Researcher: The surface this minibinder covers is a patch of loops and neighbouring helices on an N-acetyltransferase domain-containing protein from Maritalea.

Target: MKIIRATLEAFDEQLDQLIEILQHTVNNGAAVGFIAPLSAERATQFWQETIRPAVASGDRALFLALEEGRAVGTAQLILGMPDNQPHRGEVSKMMVHPDHRRKGIAHQLIARLEEEARAHDRWQITLDTRTGGGAEPFYHRMGYKVAGIIPNFGKNATDDAFHATTYMYKTLDERRCQQAG

Starting binder: MARLYRDAEQMLAYLNDEEAEPLEELFRRAARRGASEEETRAYFERFMRIFATSDDLDLFRALVRQ

Predicted structure:
């Protein structure tokens, strides 16, 4: 298995796999910004109309976990931050295909993402994840700290209830962190 | 119970095989004991806390066997 930062060529080659990953993730109830059932048309629109332009502009770095040349996991580093936040990056859309769980793919994706953040001088990395979900303890183990919880942040993908989100952060270079009083 | 199992399955996306084994054993043990949904949720939440704070796989294997 290999982790790459996607070029536009790799993105286009793996588009069908990205659509499948997003559909399965949403339809299994994950909180990634969509409501189940997610159609292939809506998933395609997201990848082609929102993500591809952001990859082309450099506003997002897209990472792919490839097994036998096929994407089985993905994550994004958001680099397009406001001008007063040149030191920040944000993790978004960490997803692993359900048939490829238990392989440590998320560990490898986050490690590669953080390596890219360092290469772009981004040393304050943030994310949010559904409170009480399985990703929260993973990010904690990866060294992310809780900043806070926002109740009723999003609607569940598979029912009409709402969930809280936990905001987390990790400082990759403590030497740049201002000393707090 | 369906949401609890869905949350556990989603966590598997974030684990390697050695980390996943204790989680799966926790659910098998809960089933063998006839644990309620509330009891199984408590076991899962304890696993998540230990996983978040412990690097020692033998430690959280031992804790889920209790």
């Amino acid at each position: 298995m290999k982790i790459i930062r996607a070029t536009l060529e790799a993105f286009d080659e793996q588009l069908d796999q990205l659509i499948e990953i997003l559909q399965h993730t949403v339809n299994n109830g994950a909180a990634v910004g969509f409501i189940a059932p997610l159609s292939a048309e809506r998933a395609t629109q997201f990848w082609q109309e929102t993500i591809r332009p952001a990859v082309a502009s450099g506003d997002r770095a897209l990472f792919l976990a490839l097994e036998e040349g096929r994407a089985v996991g993905t994550a994004q580093l958001i680099l397009g931050m406001p001008d007063n936040q040149p030191h920040r990056g944000e993790v978004s859309k960490m997803m692993v295909h359900p048939d490829h769980r238990r392989k440590g793919i998320a560990h490898q994706l986050i490690a590669r993402l953080e390596e890219e953040a360092r290469a772009h001088d981004r040393w304050q990395i943030t994310l949010d994840t559904r409170t009480g979900g399985g990703a929260e303890p993973f990010y904690h183990r990866m060294g992310y700290k809780v900043a806070g919880i926002i109740p009723n942040f999003g609607k569940n993908a598979t029912d009409d209830a709402f969930h809280a989100t936990t905001y987390m952060y990790k400082t990759l270079d403590e030497r740049r962190c201002q000393q707090a009083g | 119970m369906a949401r609890l199992y869905r949350d556990a399955e989603q966590m598997l996306a974030y684990l390697n095989d050695e980390e996943a084994e204790p989680l799966e054993e926790l659910f098998r043990r809960a089933a063998r004991r006839g644990a309620s949904e509330e009891e199984t949720r408590a076991y899962f939440e304890r696993f998540m806390r230990i996983f978040a704070t412990s690097d020692d796989l033998d430690l959280f294997r031992a804790l889920v066997r209790q």

How do they fit together?

Modeller: The binder's first helix runs past target N28, R101 and G134. Its second faces target R102, and its third lies against target P137 and R141. These structures and all effects on binding are model predictions, untested by any assay.

Researcher: What does the binder mutation E9S do?

Modeller: Predicted binding is about the same. This first-helix residue hydrogen-bonds to target R101 through its backbone. Serine keeps that bond and adds another to the same arginine, without evident benefit. The starting binder remains the working design.

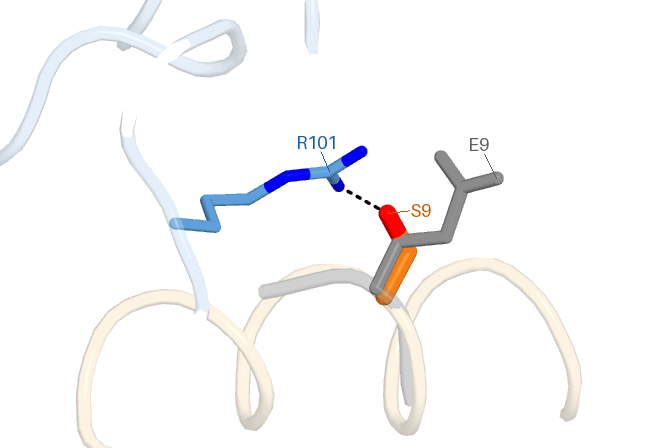
E9S beside target R101, with the old side chain gray, the new one orange and target residues blue. The close-ups each come from a single predicted structure, whose polar contacts are dashed; the text counts only contacts that most of the models share.

Researcher: And E21D, in the second helix?

Modeller: No change in affinity is expected. Glutamate only grazes target R102, whereas the shorter aspartate forms a salt bridge with it. Binder D17 and E24 already pair with that arginine, so more acid may be redundant. E21 stays.

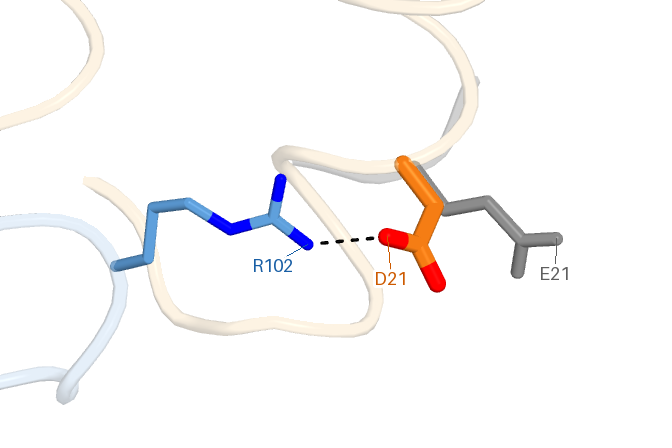
E21D with target R102.

Researcher: What about M48K, in the third helix?

Modeller: It outperforms in silico and becomes the working design. Methionine rests against target P137. Lysine preserves that contact and adds a hydrogen bond to the backbone of target G132, so a long chain with a polar tip plausibly suits this spot. Binder Y14 also gains a hydrogen bond to the backbone of target M94.

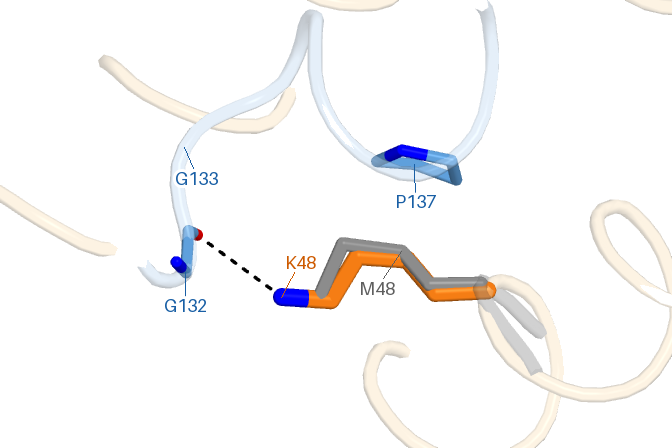
M48K with target G132, G133 and P137.

Researcher: How does Q10N+M11F fare?

Modeller: The pair is expected to enhance affinity, and both mutations are carried forward. In the first helix, glutamine's contact with target A30 gives way to asparagine's hydrogen bonds with target R101 and the N28 backbone. Methionine touches target G134 and P137, while phenylalanine settles on G134, where a flat ring can approach the backbone closely. Binder D7 loses its salt bridge to target R130, and binder Y14 lets go of target M94. This candidate alone cannot apportion the credit.

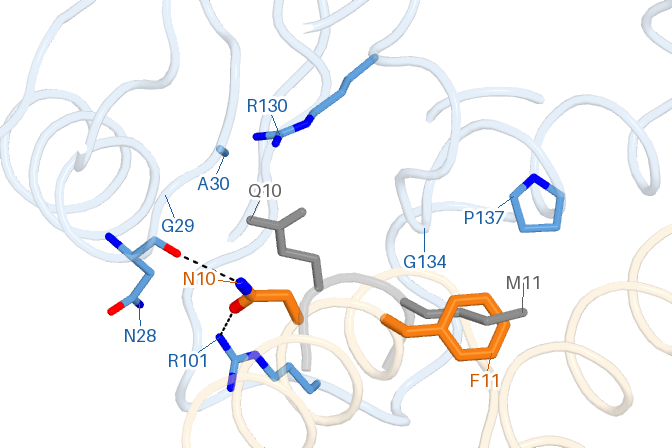
Q10N+M11F with target N28, G29, A30, R101, R130, G134 and P137.

Researcher: Does D55E, in the loop after the third helix, matter?

Modeller: It performs about equally in silico. Either acid merely brushes target R141, so the extra length finds no new partner. D55 is retained.

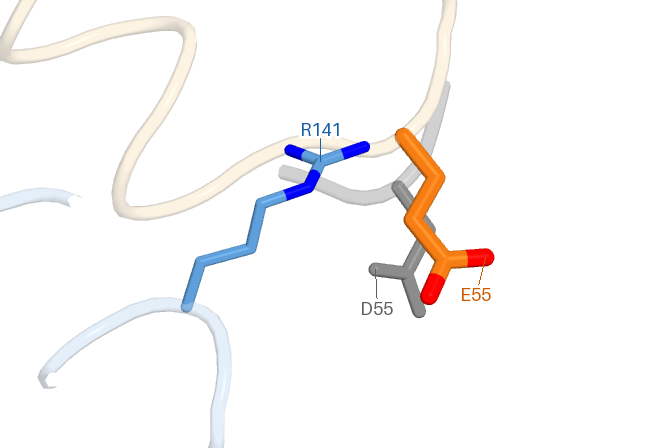
D55E with target R141.

Researcher: What happens with F11I?

Modeller: Predicted binding is weaker, so F11 stays. Isoleucine still meets target G134, and binder A13 gains contact with target R101, so the contacts alone don't explain the decline. Perhaps a branched chain covers the glycine less well than a ring, or suits the helix less.

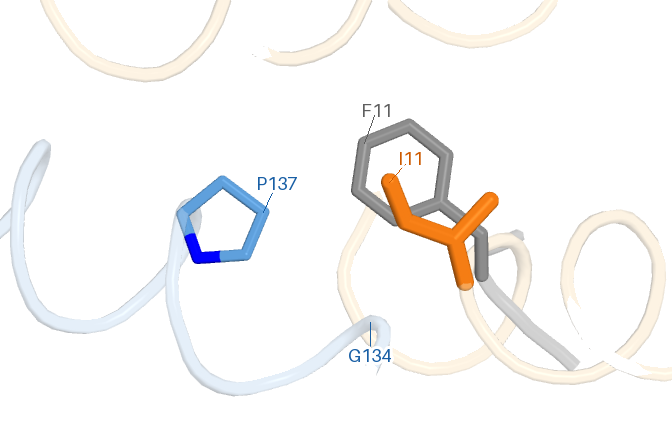
F11I with target G134 and P137.

Researcher: And D17E, early in the second helix?

Modeller: Affinity is expected to hold steady. Both residues form a salt bridge and a backbone-to-backbone hydrogen bond with target R102. Either length of acid seems to serve, and the working design keeps D17.

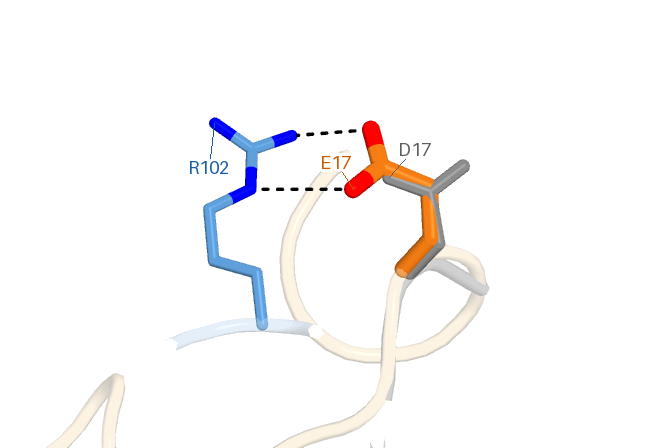
D17E with target R102.

Researcher: What does L12G do to the first helix's contribution?

Modeller: Predicted binding hardly moves. Leucine's side-chain contacts with target R101 and R102 disappear, but glycine retains the backbone hydrogen bond to R102. Elsewhere, losses include binder D17's salt bridge, while binder A13 and Y14 gain contact with target V96 and A106, respectively. Those gains may compensate, or the backbone may be what counts here. L12 remains.

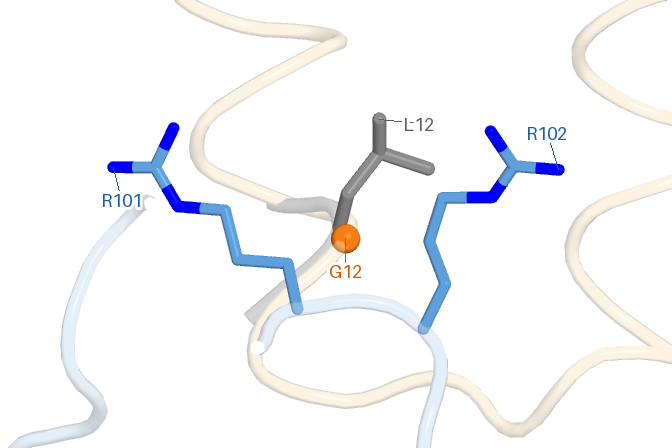
L12G with target R101 and R102.

Researcher: How about A20R, in the second helix?

Modeller: It underperforms badly in silico and is dropped. Alanine sits snugly against target R102. Arginine also touches it, but brings positive charge up against positive charge, and binder D17 and E24 both lose their salt bridges to R102. Repulsion and crowding probably disrupt the acidic setting around that target residue.

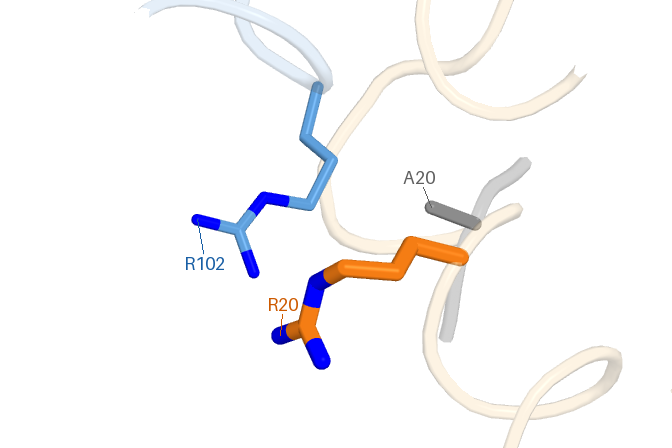
A20R with target R102.

Researcher: What comes of S54P+F60G?

Modeller: Together they leave predicted binding essentially unchanged, and neither is adopted. In the loop, serine's backbone hydrogen bond to target R141 is replaced by proline leaning against that arginine. In the fourth helix, phenylalanine only skims R141, and glycine has no lasting target contact. Binder E21 picks up a salt bridge with target R102, so gains and losses may cancel.

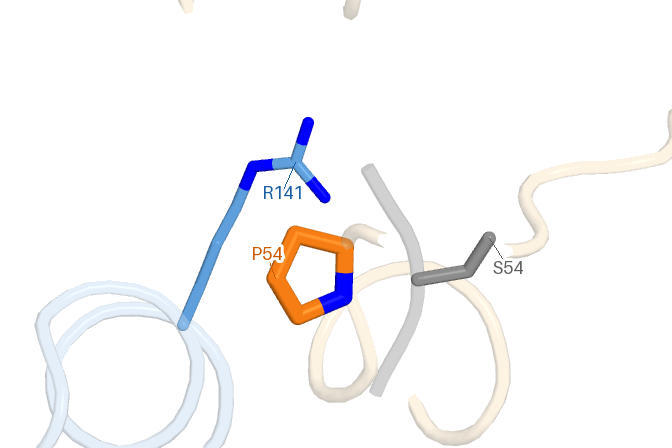
S54P with target R141.

Researcher: And P22L, in the second helix?

Modeller: Predicted binding is stronger, and L22 joins the working design. Neither residue holds a contact with the target, so the effect is presumably indirect: leucine restores the backbone NH that proline lacks and may let the helix settle differently. Binder A13 gains contact with target V96, binder Y14 with target A106, and binder A52 forms a backbone hydrogen bond with target R141. Binder E19 loses a hydrogen bond to target H107, and binder E24 nestles less against target R102.

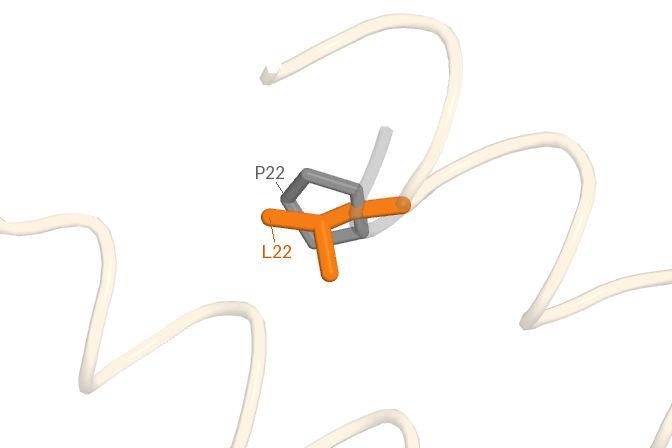
P22L, with no target residue near enough to be drawn.

Researcher: What is the result of R3W+F11Q?

Modeller: This candidate is expected to reduce affinity sharply and is set aside. In the working design, first-helix R3 lies near the like-charged target R130, and F11 covers target G134 and P137. The mutant has no reliable predicted placement, so its contacts cannot be read. Losing the ring is a plausible cause, given F11I, but the bulky tryptophan could also contribute.

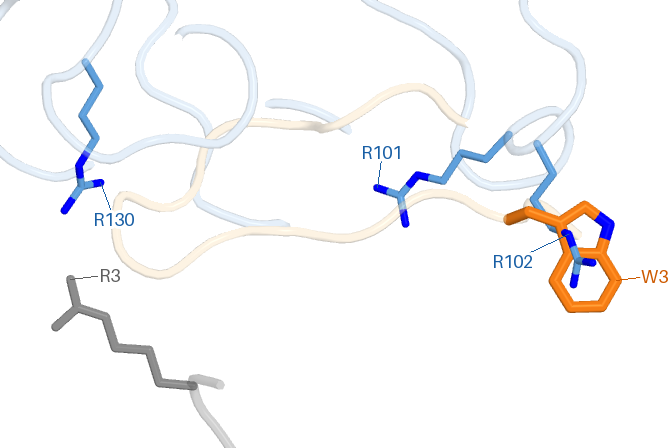
R3W laid onto the earlier design's pose, with target R101, R102 and R130.

Researcher: What about Y14M, at the end of the first helix?

Modeller: It underperforms in silico, so Y14 is kept. Tyrosine fits among target A106, G134, A135 and F138. Methionine retains A135 and F138 and reaches target M94, but gives up A106 and G134. A broad, rigid ring seems to fill this largely nonpolar pocket better than a slender, flexible chain.

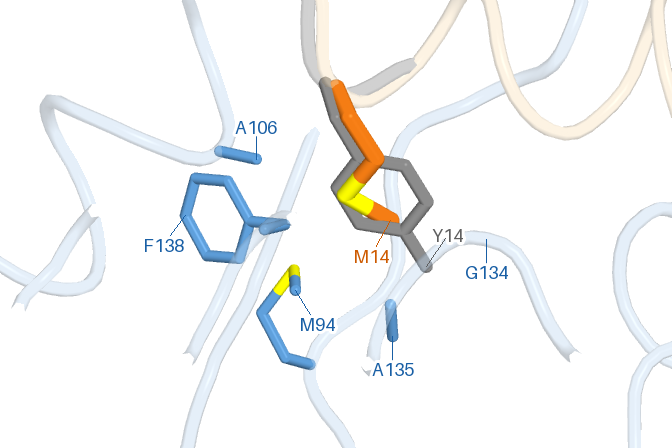
Y14M with target M94, A106, G134, A135 and F138.

Researcher: How does E9Q+A52L compare?

Modeller: Predicted binding is much weaker, and both are discarded. Glutamine keeps the backbone hydrogen bond to target R101. In the third helix, leucine still touches target P137 and reaches target H140, but alanine's backbone bond to target R141 is gone, as is binder K48's contact with P137. Since E9S is tolerated, I suspect leucine's bulk displaces the helix, though no candidate isolates it.

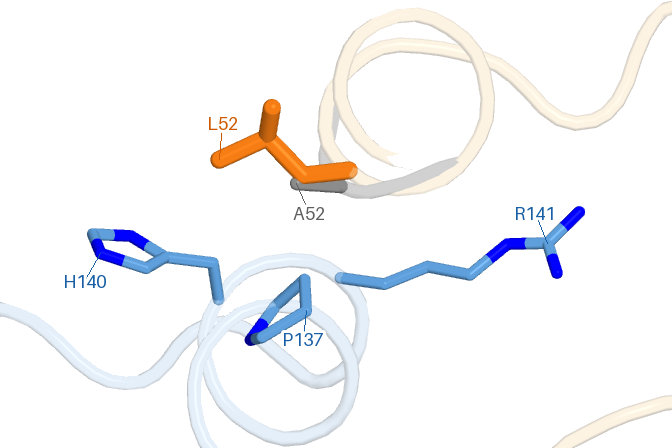
A52L with target P137, H140 and R141.

Researcher: And N10R+E21Q?

Modeller: It is level with the working design in silico and is not taken up. Arginine retains asparagine's hydrogen bond to the target N28 backbone but loses the one to target R101. At binder position 21, glutamine is as marginal to target R102 as glutamate. Binder Y14 gains contact with target M94, while binder A13 leaves target V96.

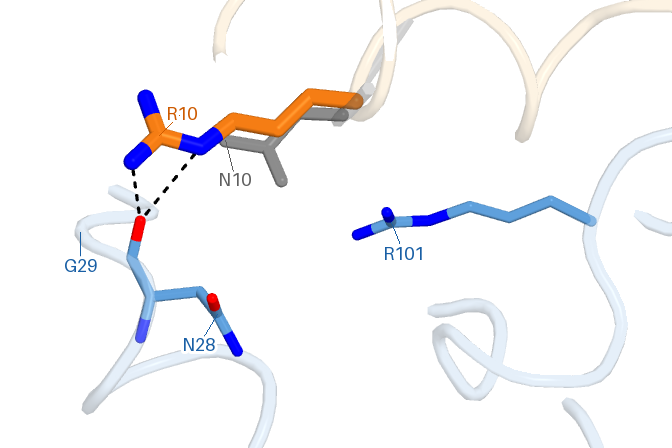
N10R with target N28, G29 and R101.

Researcher: What does reverting with N10Q do?

Modeller: No appreciable shift in affinity is expected, so N10 stays. Glutamine likewise bonds to the target N28 backbone and gives up target R101. That bond to R101 looks dispensable, which suggests the gain from Q10N+M11F owes more to phenylalanine.

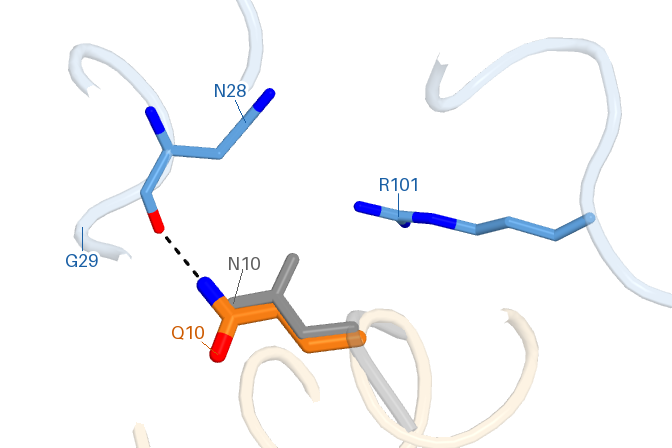
N10Q with target N28, G29 and R101.

Researcher: Which design comes out best overall?

Modeller: The one carrying Q10N+M11F+P22L+M48K. Its predicted binding is far stronger than the starting binder's, and its interface is modelled with confidence.

Final binder: MARLYRDAENFLAYLNDEEAELLEELFRRAARRGASEEETRAYFERFKRIFATSDDLDLFRALVRQ

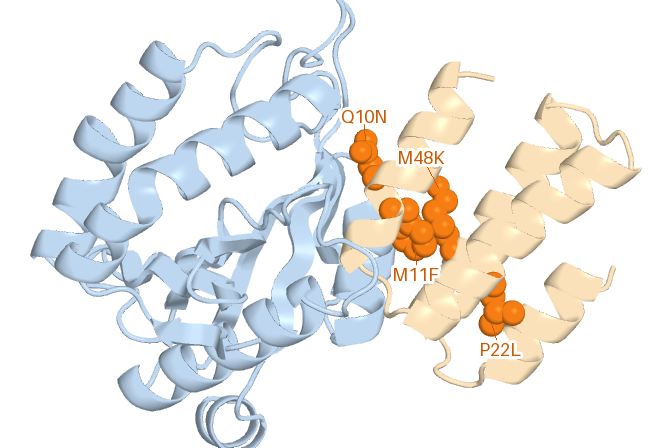
The whole final complex, target pale blue and binder pale orange, with side chains that differ from the start as orange spheres.

Researcher: So what does this target want from a binder?

Modeller: The predictions favor aromatic rings at binder positions 11 and 14, with phenylalanine over target G134 and P137 and tyrosine in the pocket beside target F138. Around target R102, they favor acids at binder 17 and 24 and a small alanine at 20. Against target P137, they favor lysine at binder 48 and probably a small residue at 52, beside binder F51, whose ring meets target P137, F138 and R141. Away from the interface, leucine is preferred to proline at binder 22.

Backbone hydrogen bonds from binder 12, 15 and 17 hold the target loop spanning R102 to G104, and binder E19 pairs with target R141. Binder positions 9, 10, 12, 21 and 55 appear to allow some variation. The predictions argue against replacing the rings at 11 or 14, putting a large positive side chain at 20 and, less certainly, adding bulk at 52.